Designing a minibinder against a bacterial putative 4-hydroxybenzoyl-CoA thioesterase

Target sequence: MMLSNTLKRRVEWGDCDPAGIVFNPQFFRWFDHGTSMLYEAAGWPKQEMLAKFGAAGCPLVDTRATFKAPCSYGDDIEITTEVAEVKDRSFDIRHTLTKNGKVCVEGVETRVWTVKDPERGLKSAPIPEELVRRFRAE

Starting binder sequence: DEVRQKLSFEVKDEDSNLDVKVEVEIEKDEDGNDVTPTIRLRFRSKDGGYAQPSPEVIFAIAYALQLVR

All structures and binding outcomes here are computed predictions, and none comes from a laboratory measurement.

What does Y50R, in a binder loop, do to the starting design? The predicted effect is strongly negative. Tyr50 rests against the target's Val61, Val112, Thr114, Leu122, Lys123 and Ser124, whereas the arginine mutant has no reliable binding pose. A flexible, charged side chain is probably a poor substitute for a broad ring on this partly hydrophobic patch.

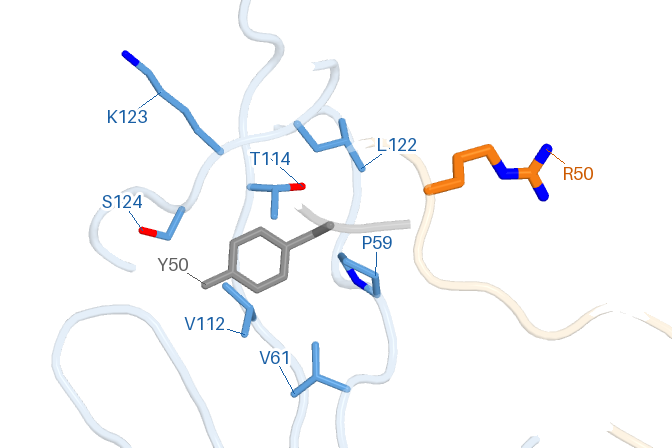
Y50R, overlaid on the earlier design's pose, with the old side chain gray, the new one orange and target residues, including Val61, Val112 and Leu122, blue. These views use one predicted model apiece and draw its polar contacts as dashes; the text goes by what most predictions agree on, which may be fewer bonds.

How does F43L, on the binder's third strand, fare? It is predicted to be harmful. Phe43 lies against the target's Leu60 and Val61 and forms a backbone hydrogen bond with Val61, but with leucine the binder cannot be placed confidently. Leucine is still hydrophobic, so the ring's size or flatness may matter.

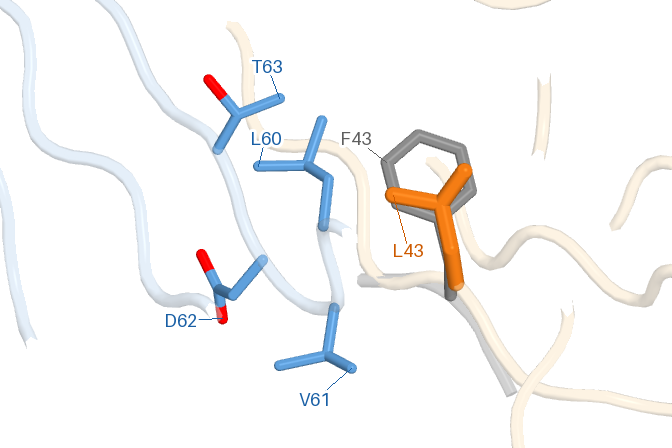
F43L beside the target's Leu60 and Val61.

What about F43Y at the same position? This edit is also predicted to be damaging, and again no dependable pose emerges. Tyrosine keeps the ring and adds a hydroxyl, which may be crowded or lack a partner near the target's Leu60 and Val61. Both substitutions suggest a close fit to phenylalanine.

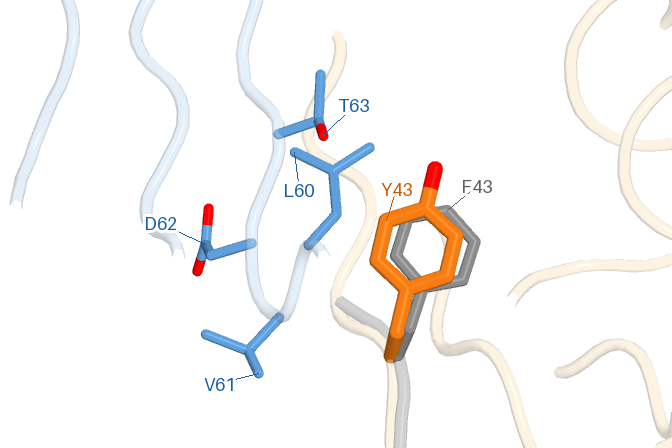
F43Y with the target's Leu60, Val61 and Thr63.

What follows from I58V in the binder's helix? It is predicted to be harmless, with no clear gain. Ile58 only grazes the target's Phe28, while the smaller valine settles against it. Neighboring contacts shift both ways: binder Pro55 meets the target's Asp32, for example, while binder Pro53 leaves the target's Leu60. These changes may cancel, and the starting design remains the running best.

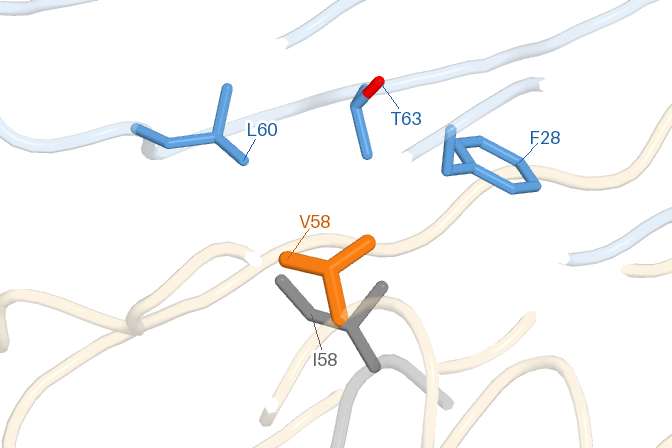
I58V near the target's Phe28.

How does the helix respond to F59Q? The edit is predicted to be tolerated. Phe59 lies against the target's Pro25 and Arg29, which glutamine scarcely reaches, and binder Tyr63 loses contact with the target's Phe23. The unchanged outcome suggests that this packing is dispensable, and the edit is not kept.

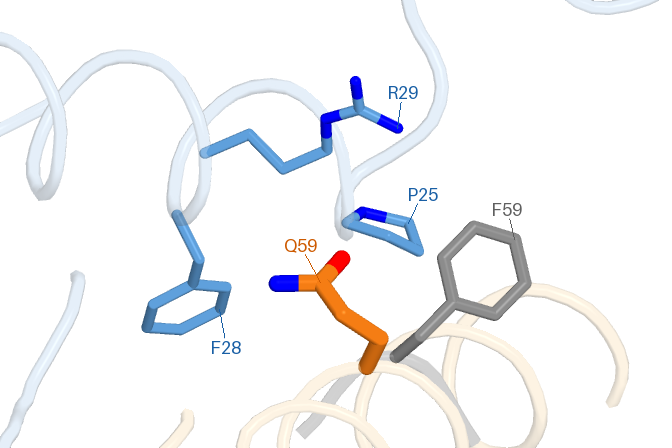
F59Q beside the target's Pro25 and Arg29.

What does Q66H, further along the helix, bring? The predicted effect is positive. Like glutamine, histidine hydrogen-bonds to the target's Asp17 and the backbone of Asn24, and leans on Phe23. It also packs against Asn24, as binder Ala62 now does. A ring that both hydrogen-bonds and offers a flat face plausibly suits this mixed polar and aromatic spot. This mutant becomes the running best.

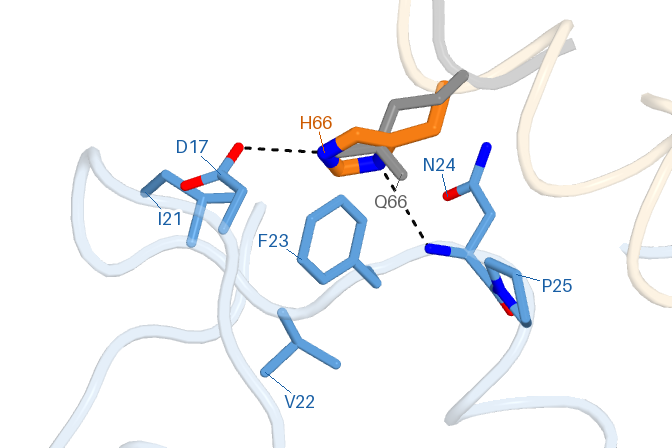
Q66H among the target's Asp17, Phe23 and Asn24.

What happens when F43L is made with His66 in place? It is predicted to be very damaging. Phe43 again gives up its place against the target's Leu60 and Val61, and the mutant has no trustworthy pose. The improved helix apparently cannot compensate for losing this ring.

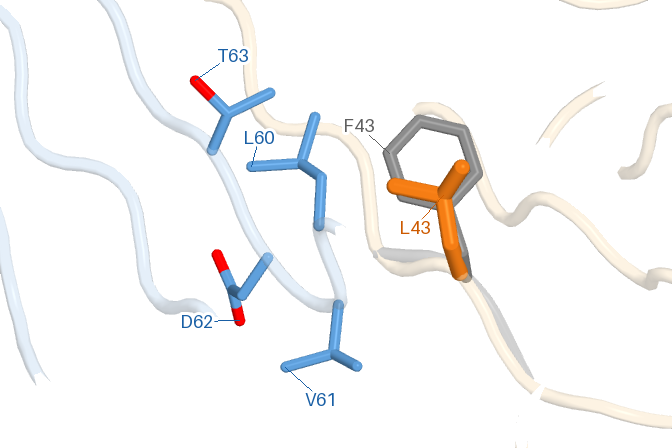
F43L next to the target's Leu60, Val61 and Thr63.

How does I39V on the third strand compare with the running best? It is predicted to be harmful. Valine retains the backbone hydrogen bond to the target's Ala65 and the contact with Phe67, though binder Ala62 parts from the target's Asn24. Having one carbon fewer may loosen the fit, but the contacts do not clearly explain the result.

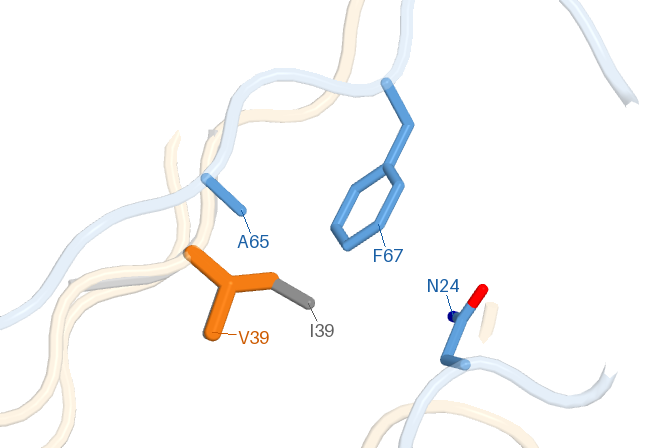
I39V with the target's Ala65 and Phe67.

What comes of Q52L in the loop before the helix? The predicted effect is strongly negative. Both side chains touch the target's Pro59, but binder Pro53 and Ala62 lose the target's Leu60 and Asn24, respectively. Binder Arg42 trades packing on the target's Asp62 for a salt bridge. Glutamine's amide may help position the loop: in the starting design, Gln52 hydrogen-bonds to the target's Leu60 backbone, which a leucine side chain cannot do.

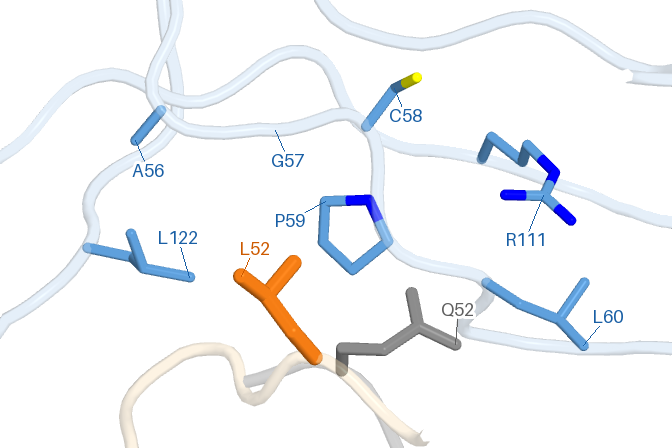
Q52L near the target's Pro59 and Leu60.

What is the effect of D47E, earlier in that loop? It is predicted to be damaging. Asp47 hydrogen-bonds through its backbone to the target's Arg120, while glutamate makes no lasting contact, and binder Ala62 leaves the target's Asn24. Since the charge is unchanged, the shorter aspartate may better support the loop's shape.

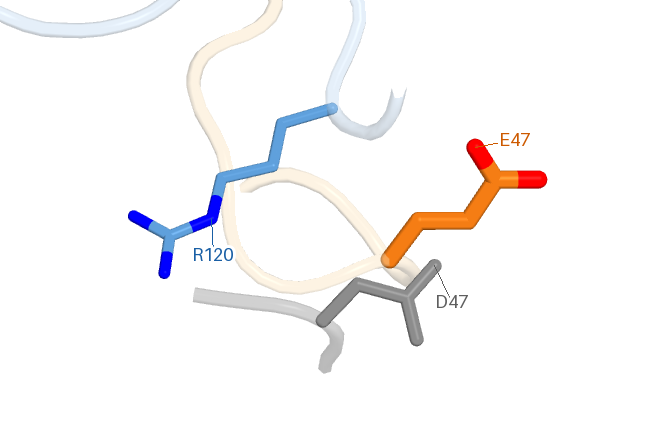
D47E and the target's Arg120.

How does Y50L fare? It is predicted to be very harmful. Tyrosine's broad contact with the patch around the target's Val61, Val112 and Leu122 gives way to an uncertain pose. With arginine and leucine both faring badly, neither length nor hydrophobicity alone seems to replace the aromatic ring.

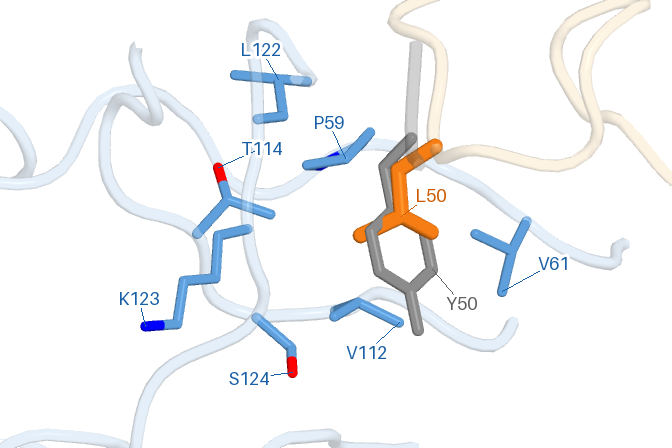
Y50L with the target's Val61, Val112, Thr114 and Leu122.

What does R69Y do at the binder's C-terminus? Its predicted effect is negative. Arg69 just brushes the target's Ile21, tyrosine finds no stable partner, and binder Ala62 loses the target's Asn24. Such slight contacts explain little, although losing a positive charge in the region of the target's Asp17 could contribute.

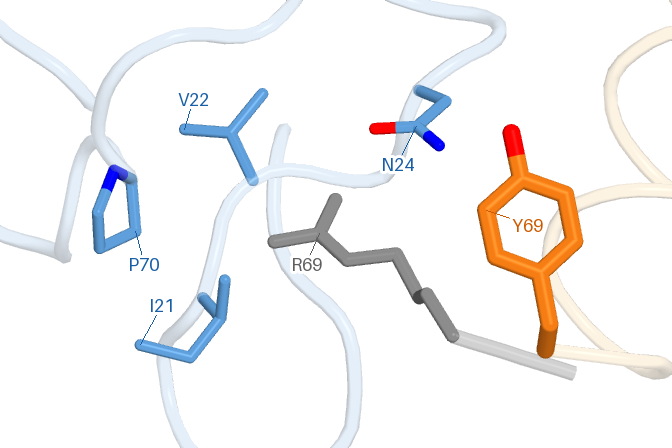
R69Y near the target's Ile21 and Val22.

What about R40Q on the third strand? The edit is predicted to be highly damaging. Arg40 forms a salt bridge with the target's Asp62 and lies along Arg64, despite their like charges. Neutral glutamine yields no convincing pose, suggesting that the salt bridge and long side chain outweigh any repulsion.

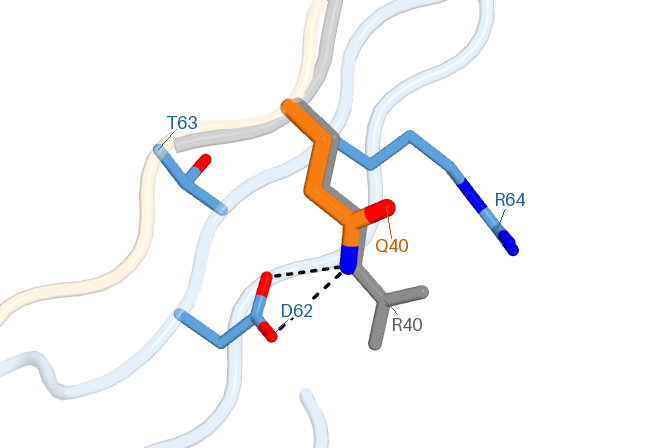
R40Q beside the target's Asp62 and Arg64.

How does L65V in the helix turn out? It is predicted to be harmful. Leu65 makes only glancing contact with the target's Asn24, and valine has no steady contact. Binder Ile39, Gln52 and Pro55 gain contacts and Pro53 and Ala62 lose some, while His66 loses its hydrogen bond to the target's Asp17. Valine, which branches close to the backbone and favors helices less, may unsettle this end.

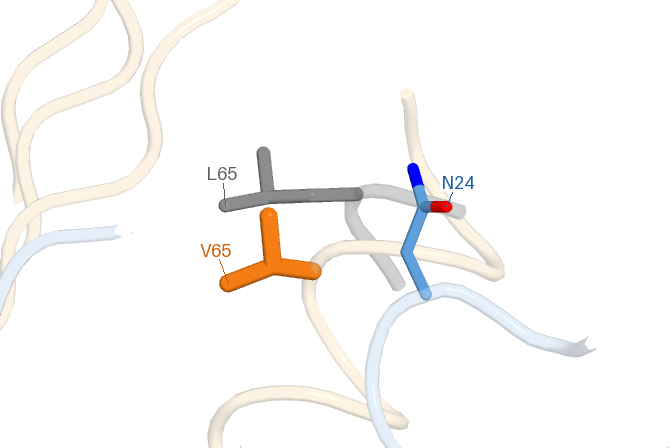
L65V and the target's Asn24.

What does L41M on the third strand change? It is predicted to be advantageous. Methionine keeps leucine's backbone hydrogen bond and packing with the target's Thr63 and also reaches Phe28, while binder Phe43 gains contact with that same Thr63. The longer, flexible side chain probably fills the hydrophobic space more fully. L41M joins Q66H in the running best.

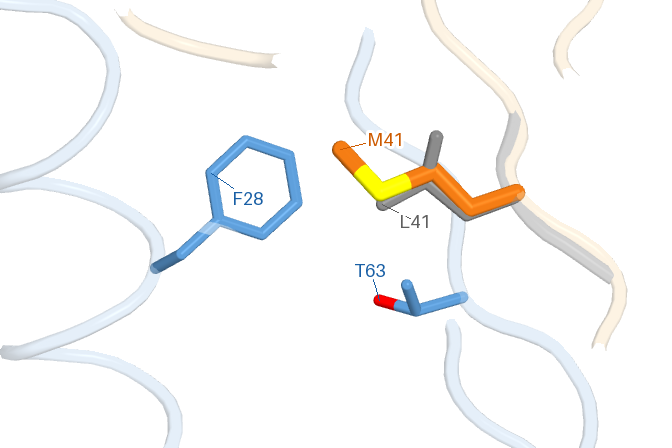
L41M with the target's Phe28 and Thr63.

What follows from P37R near the start of that strand? This edit is predicted to be helpful. Arginine preserves the backbone hydrogen bond with the target's Phe67 but gives up proline's packing on it. Binder Thr38 gains contact with the target's Arg64, and the backbone of binder Ala62 hydrogen-bonds to the target's Asn24. The arginine side chain has no evident partner, so the gain may come from removing proline's constraint on the strand. The edit is kept.

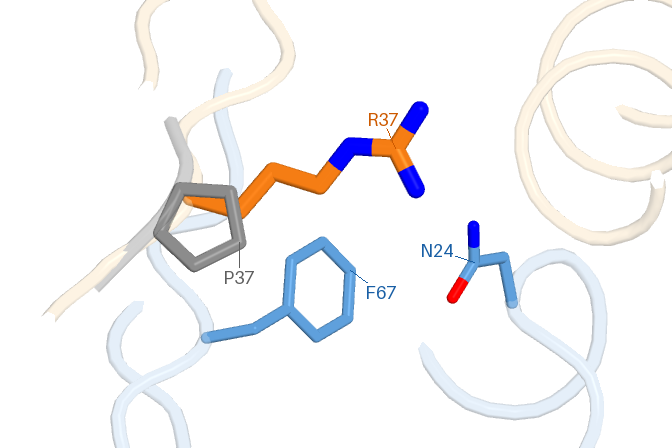
P37R near the target's Phe67 and Asn24.

The best design overall carries P37R+L41M+Q66H. It has a confidently modelled interface and is predicted to bind far better than the start.

Final binder sequence: DEVRQKLSFEVKDEDSNLDVKVEVEIEKDEDGNDVTRTIRMRFRSKDGGYAQPSPEVIFAIAYALHLVR

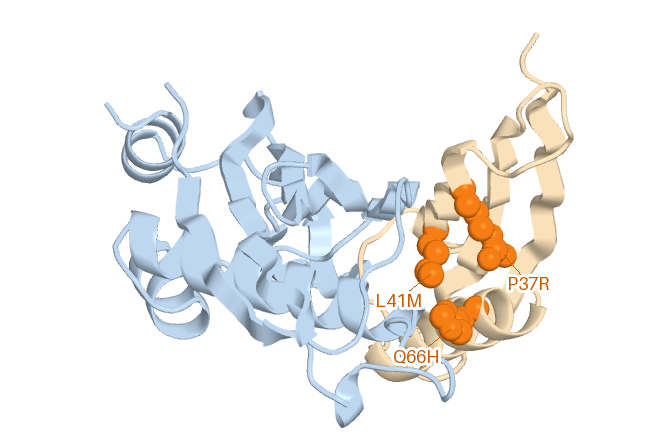
The final complex, with the target pale blue, the binder pale orange and the side chains that differ from the start as orange spheres.

For this target, the predictions favor a binder strand that pairs, backbone to backbone, with the target's Val61, Thr63, Ala65 and Phe67. Along that strand they prefer arginine to proline at 37, isoleucine to valine at 39, arginine at 40 opposite the target's Asp62, methionine at 41 reaching the target's Phe28, and phenylalanine at 43. In the following loop they favor a short aspartate at 47, a broad tyrosine at 50 and a polar glutamine at 52.

In the binder's helix, the predictions favor leucine at 65 and histidine at 66, facing the target's Asp17, Phe23 and Asn24. They also favor keeping the terminal Arg69, which forms a salt bridge with the target's Asp17 in the final model. Binder positions 58 and 59 appear more forgiving. The changes predicted to cost most, and so to avoid, are removing the rings at 43 or 50, neutralizing Arg40 and making position 52 hydrophobic.